User: Which surface of this target, an ankyrin domain-containing protein from Campylobacterales, does my 78-residue minibinder cover?

Target: MSNNHLLNKNLNQQIVANIFSSLVNSEKWNMLLEMFRLKILDINAKDFNGKNALYWAITKNKLEIIKELIALGIKTEVSPNFSAMNYAVYLDNTKVLKCLKNCGLNINEIDDINSTPLIYALLYNKQNSIKYLIENGADLEHEDFLGNSAKNLAHFLKNDYLIKKFQ

Starting binder: DDEEFEEIREKIYEVFQVRIEQLNKRFEDKLDKVMKDKSVSKAEKKKKFERLLRDYEKQYERMARAFERQLDKLEELQ

A model of the two together, with the target as the first chain:
């Protein structure tokens, strides 16, 4: 679509965000997936708040939709500077964490400040996510740019589960 | 006054949202009809979706410009 300068950029984004949001809110996931498969709508379409389809599939706990979206190559940065894995940690949803890991996402991924899902789980006090990540191979000694690691945060936050793991 | 202006402005936004919801519903119904038509090949489905999207874009564009104009007219009364 080639529109005039005044509306072209904003309109294209508005239309995409509007259609995308309408389909998500109506839970018309199969229609949305078909539009992605046919490339009618960009797989990385975003709502007005910058959230993509993977964000909303995770929010609504749609495990099969999550698998489909990742298979189609959706970006796993579900919101600006916010990964699918870290979002699942924020929700403390280990079913989603497991789903994402099984889809090939890296449990030890690092972000722009060299932080990891496990470090965020500790900072956010998300107990189920802490346990899941440790049991599934999260690096306990990796340090973010502040020097935080799971190991040193365990003692600072007095997390008994983690302290035992370091013994 | 500022409160009356904001109430009118909010109403204009609400009317626009209702019209967009109506447009979305008509669009989704047309898409659904194509989705349910088993006689349509993948290539033909894509062409139908593209045409439906083009029609939607034209109508959205016209409605968005009218909405902006309504807001502009209201602001001229300040």

Expert: Its two helices cover a largely helical face near the target's N-terminus, where hydrophobic L7, L11, I15, I19, L23, M31, M35, L38 and I40 mix with polar N18, S22 and E34. All structures and binding effects here are computed, not measured. Each trial is compared with the template, the best design so far.

User: Binder A64 has no steady target contact. True or false: A64->Y strengthens predicted binding.

Expert: True, and it enters the template. Y64 packs against target L11 and Q14, probably reaching surface that alanine is too short to cover.

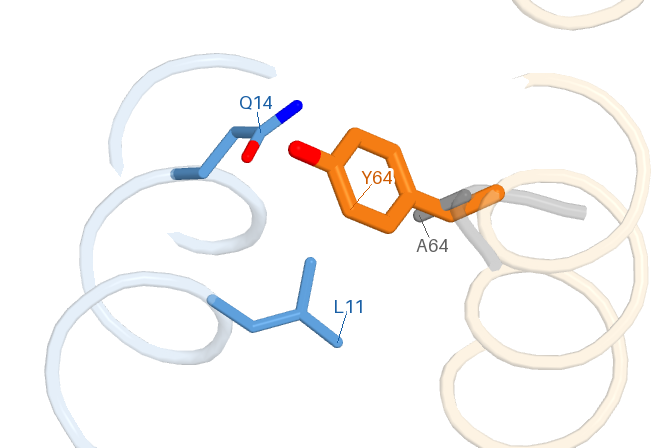
A64->Y beside target L11 and Q14, with the old side chain gray, the new one orange and target residues blue. Only one of the repeated predictions is pictured each time, with dashes for its possible hydrogen bonds; the text counts only contacts that most of the models share.

User: Binder K42 rests on target L38, while K46 grazes L38 and I40. Should K42->H/K46->T bind worse than the template?

Expert: Yes, it is predicted to be worse, so the template stays. Both replacements keep similar contacts, and binder L53 gains target I40. Losing positive charge may matter, but the contacts don't explain the decline.

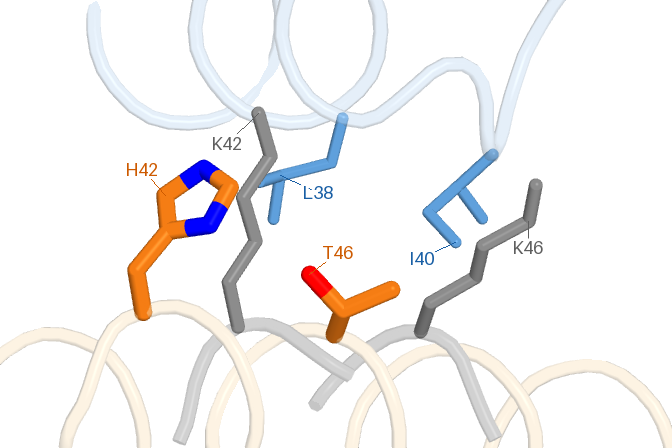
K42->H/K46->T near target L38 and I40.

User: Binder K42 touches target L38, and binder E61 touches target L11. Evaluate K42->R/E61->R: better, worse or equivalent?

Expert: A better binder, by prediction, and both substitutions are kept. R42 retains target L38 and adds a salt bridge to E34. R61 lies against target L11 and I15 and hydrogen-bonds to N12. Arginine's long stem and charged tip plausibly suit these mixed surfaces, though either substitution could supply the gain.

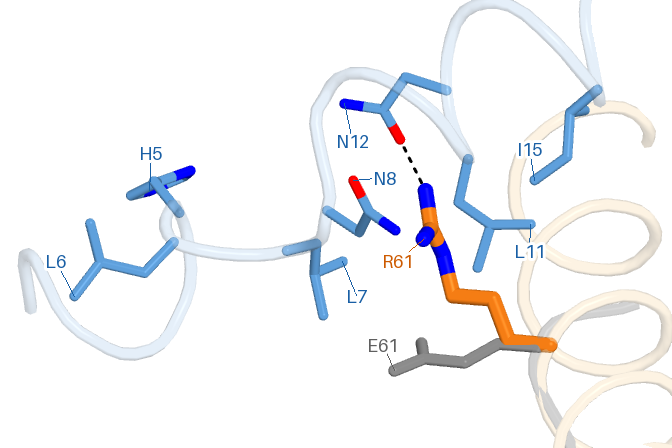
E61->R among target residues including L11, N12 and I15.

User: Binder F49 sits against target M35, L38 and I40. With F49->Y, would you expect a stronger or weaker binder?

Expert: Weaker, in the prediction, so F49 stays. Y49 trades target M35 for M31 and E34, hydrogen-bonding to the latter. Meanwhile target E34 loses its salt bridge with binder R42 and its packing with binder M35 and K45. The hydroxyl seems to disrupt more than it adds.

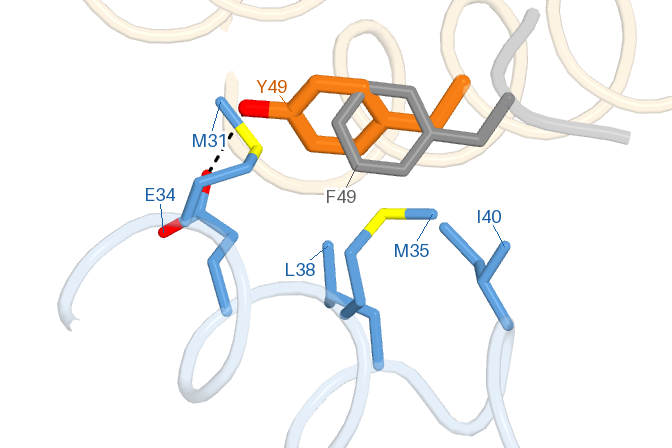
F49->Y with target M31, E34, M35, L38 and I40.

User: Binder L31 contacts target M31, and binder K45 packs on target E34 and L38, forming a salt bridge with E34. Classify L31->Y/K45->R: enhancing, neutral or detrimental?

Expert: Strongly detrimental to predicted affinity, and it is dropped. No reliable pose emerges, so there are no contacts to interpret. Tyrosine might crowd target M31, but the arginine could also be responsible.

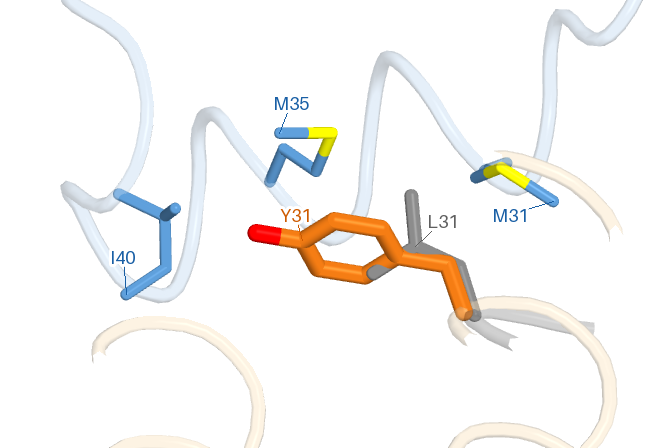
L31->Y near target M31, M35 and I40.

User: Binder D32 touches target M31, while binder Y56 covers target I15 and I19 and hydrogen-bonds to N18. Is predicted binding better after D32->S/Y56->M, or not?

Expert: It is much worse, and the template stands. S32 only brushes target M31, M56 keeps just target I19, and binder F27 loses I19. New contacts elsewhere apparently don't compensate, but neither substitution can be blamed alone.

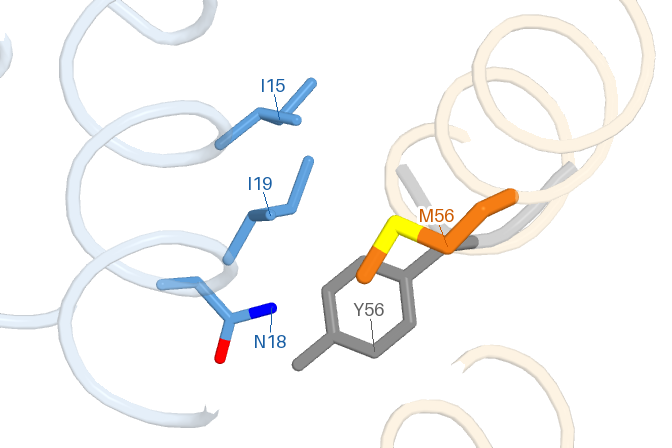
Y56->M beside target I15, N18 and I19.

User: Binder Y64 rests against target L11. True or false: Y64->E strengthens modelled binding.

Expert: False; modelled binding gets far weaker, so Y64 remains. E64 merely grazes target Q14, and binder Y60 loses its hold on target L11 and Q14. Like the original alanine, glutamate leaves L11 uncovered, suggesting that this spot favors a large ring.

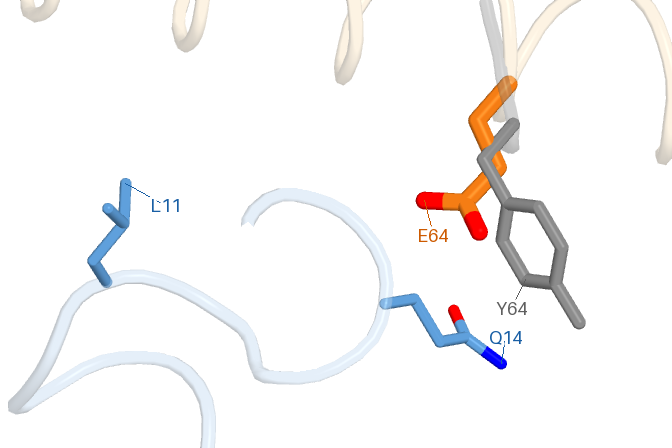
Y64->E near target L11 and Q14.

User: Binder K46 leans on target L38, and binder F49 on target M35, L38 and I40. Should K46->N/F49->Y bind worse than the template?

Expert: Yes, far worse by prediction, and it is set aside. The binder adopts a different pose in which neither residue steadily touches the target. F49->Y alone does less harm, so losing the lysine probably compounds it.

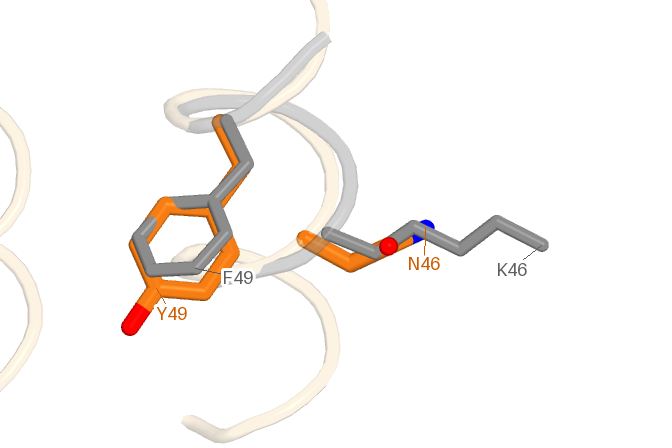
K46->N/F49->Y with the old binder overlaid on the new pose and no target residue close enough to draw.

User: Binder I20 skims target N18, and binder K46 lies against target L38. Evaluate I20->A/K46->E: better, worse or equivalent?

Expert: A much worse predicted binder, so neither is kept. The pose is too uncertain to read. Charge reversal near target L38 might hurt, or alanine might loosen the packing between the binder's helices.

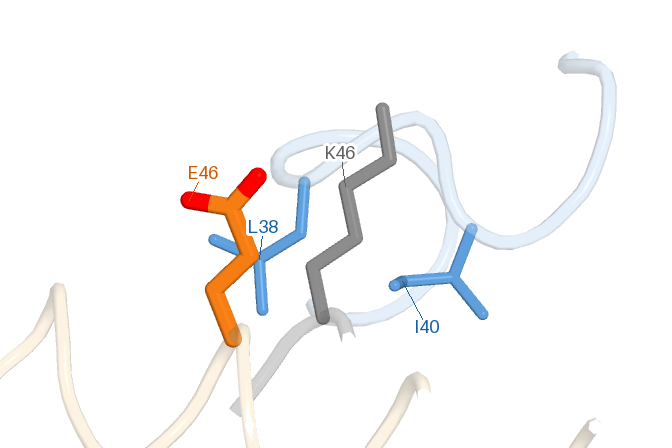
K46->E near target L38 and I40.

User: Binder Y13 has no steady target contact, while binder E28 hydrogen-bonds to target S22 and touches L23. Would Y13->F/E28->I give a stronger or weaker binder?

Expert: Stronger, as modelled, and both join the template. F13 packs against target N3, L6 and L7, and I28 against target S22, L23 and K28. Binder F67 also gains target L6, though binder Y60 loses target L11. Nonpolar side chains plausibly suit these leucine-bearing patches, but their individual shares are unknown.

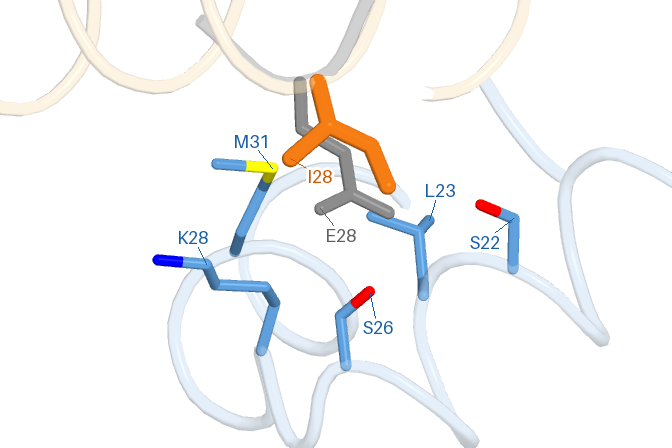
E28->I among target S22, L23, S26, K28 and M31.

User: Binder K45 lies along target E34 and L38, with a salt bridge to E34. Classify K45->Q: enhancing, neutral or detrimental?

Expert: Detrimental to computed affinity, so K45 stays. Q45 hardly reaches either residue, binder I28 loses target L23, and binder F49 loses target M35. Shorter and uncharged, glutamine cannot make the salt bridge that probably steadies this region.

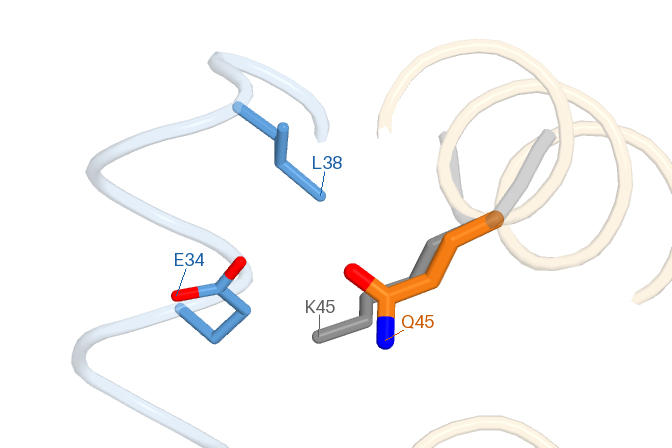
K45->Q beside target E34 and L38.

User: Binder F27 packs against target I19. Is predicted binding better after F27->M, or not?

Expert: Not better; it is about the same, and F27 stays. M27 still touches target I19, suggesting that a flexible hydrophobic chain can replace the ring. Elsewhere, binder N24 and K46 gain hydrogen bonds while binder K45 loses target L38.

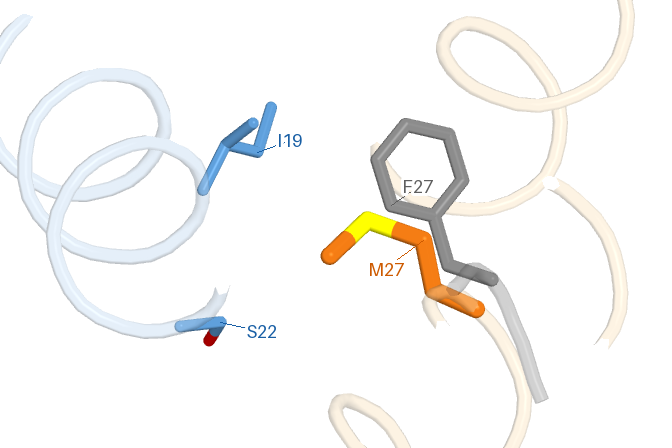
F27->M near target I19 and S22.

User: Binder K45 pairs with target E34 and touches L38, while binder L53 grazes target I19 and I40. True or false: K45->Q/L53->V strengthens predicted binding.

Expert: False; predicted binding gets weaker, and the template is unchanged. The salt bridge disappears again, and binder F49 loses target M35. V53 only brushes target I19, M35 and I40. The result resembles K45->Q alone, which probably accounts for it.

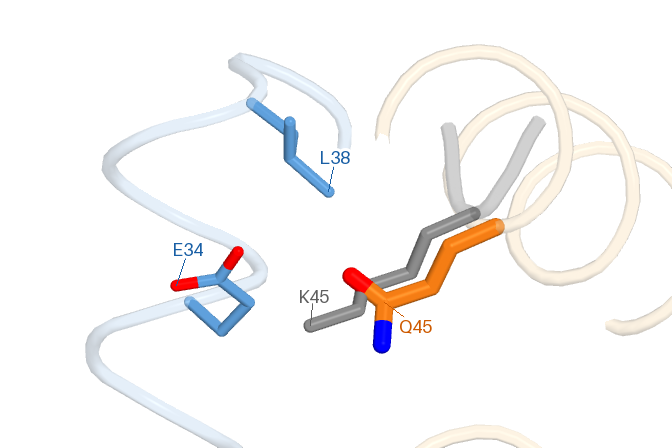
K45->Q with target E34 and L38.

User: Binder D1 has no steady target contact, and binder F27 touches target I19. Should D1->G/F27->M bind worse than the template?

Expert: No, it is expected to bind about equally, and it is not adopted. G1 makes no lasting contact and M27 keeps target I19. Since F27->M alone is also neutral, the binder's first residue seems to matter little.

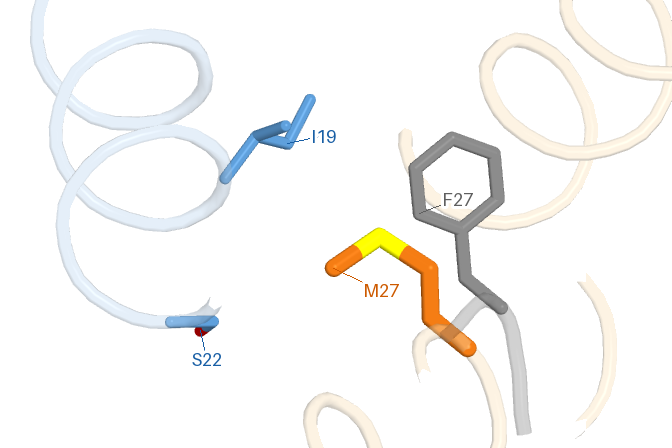
F27->M beside target I19 and S22.

User: Binder R9 skims target L7, and binder L53 skims target I19 and I40. Evaluate R9->S/L53->Q: better, worse or equivalent?

Expert: A far worse binder in the prediction, so both are dropped. S9 has no steady contact, while Q53 packs on target I19. Binder Y64 and F67 lose target L6, and binder Y60 trades target Q14 for L11. A polar amide may fit poorly between hydrophobic residues, or R9 may help position the target's N-terminal end.

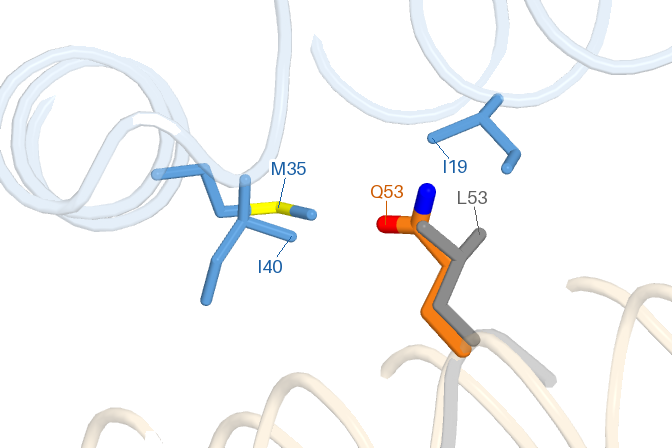
L53->Q near target I19, M35 and I40.

User: Binder E6 makes no steady target contact. Would E6->K give a stronger or weaker binder?

Expert: Neither; predicted binding is comparable, and the template stays. K6 also makes no lasting contact, which may explain why reversing the charge does so little.

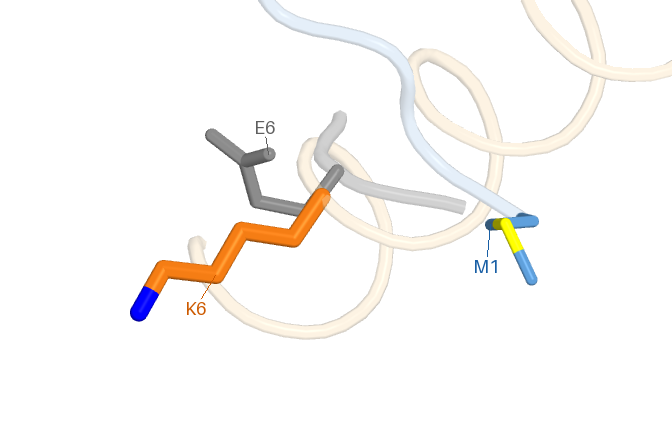
E6->K with target M1.

User: Neither E6 nor K11 of the binder steadily touches the target. Classify E6->K/K11->E: enhancing, neutral or detrimental?

Expert: Enhancing, by computation, and both enter the template. Neither new residue holds a target contact, so the interface offers no explanation. As E6->K alone is neutral, K11->E or the combination appears responsible, perhaps through charge balance along the binder's first helix.

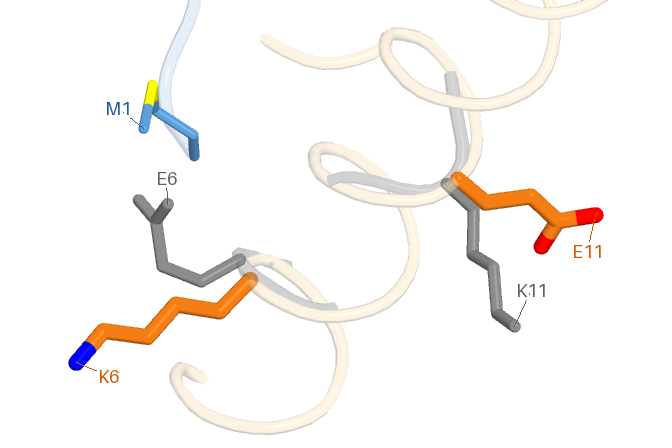
E6->K/K11->E with target M1.

User: Binder F49 packs on target M35, L38 and I40, while binder Y56 covers target I15 and I19 and hydrogen-bonds to N18. Is predicted binding better after F49->M/Y56->H, or not?

Expert: Not better; it is essentially unchanged, so the template holds. M49 keeps only target I40, and H56 only target I19. New contacts from binder K46, L53 and Y60 may offset the losses. H56 gives up the same contacts as M56, so those losses alone probably don't explain the large drop with D32->S/Y56->M.

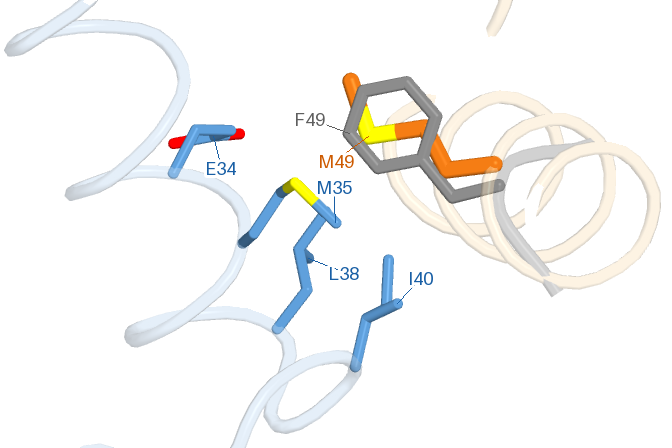
F49->M with target E34, M35, L38 and I40.

User: Which design is best overall?

Expert: The one carrying E6->K/K11->E/Y13->F/E28->I/K42->R/E61->R/A64->Y. It is predicted to bind far better than the start, with a confidently modelled interface.

Final binder: DDEEFKEIREEIFEVFQVRIEQLNKRFIDKLDKVMKDKSVSRAEKKKKFERLLRDYEKQYRRMYRAFERQLDKLEELQ

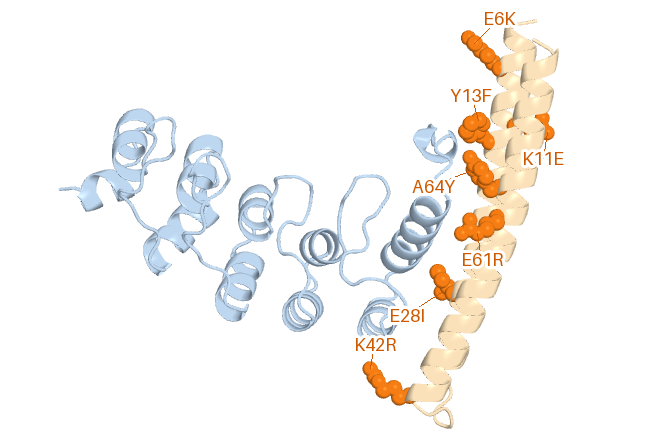
The final complex, with the target pale blue, the binder pale orange and side chains that differ from the start as orange spheres.

User: What does this target want from a binder?

Expert: The predictions favor hydrophobic coverage bordered by long, positively charged side chains. Near the target's N-terminus, binder F13, F16, Y64 and F67 cover target L6, L7 and L11, with tyrosine at 64 preferred to alanine or glutamate. Binder Y60 and R61 combine packing on target I15 with hydrogen bonds to target Q14 and N12, respectively.

In the middle, target I19 accepts phenylalanine or methionine at binder position 27, and binder I28 covers target L23. Binder Y56 and F49 pack broadly, although histidine and methionine there are tolerated together. At the far end, the predictions favor binder R42 and K45 pairing with target E34 and, with binder K46, lying across target L38.

They disfavor glutamate at binder position 64, glutamine at 45 and tyrosine at 49. Replacing binder K46 also warrants caution, as do L31->Y/K45->R, D32->S/Y56->M and R9->S/L53->Q, though all that evidence comes from paired substitutions.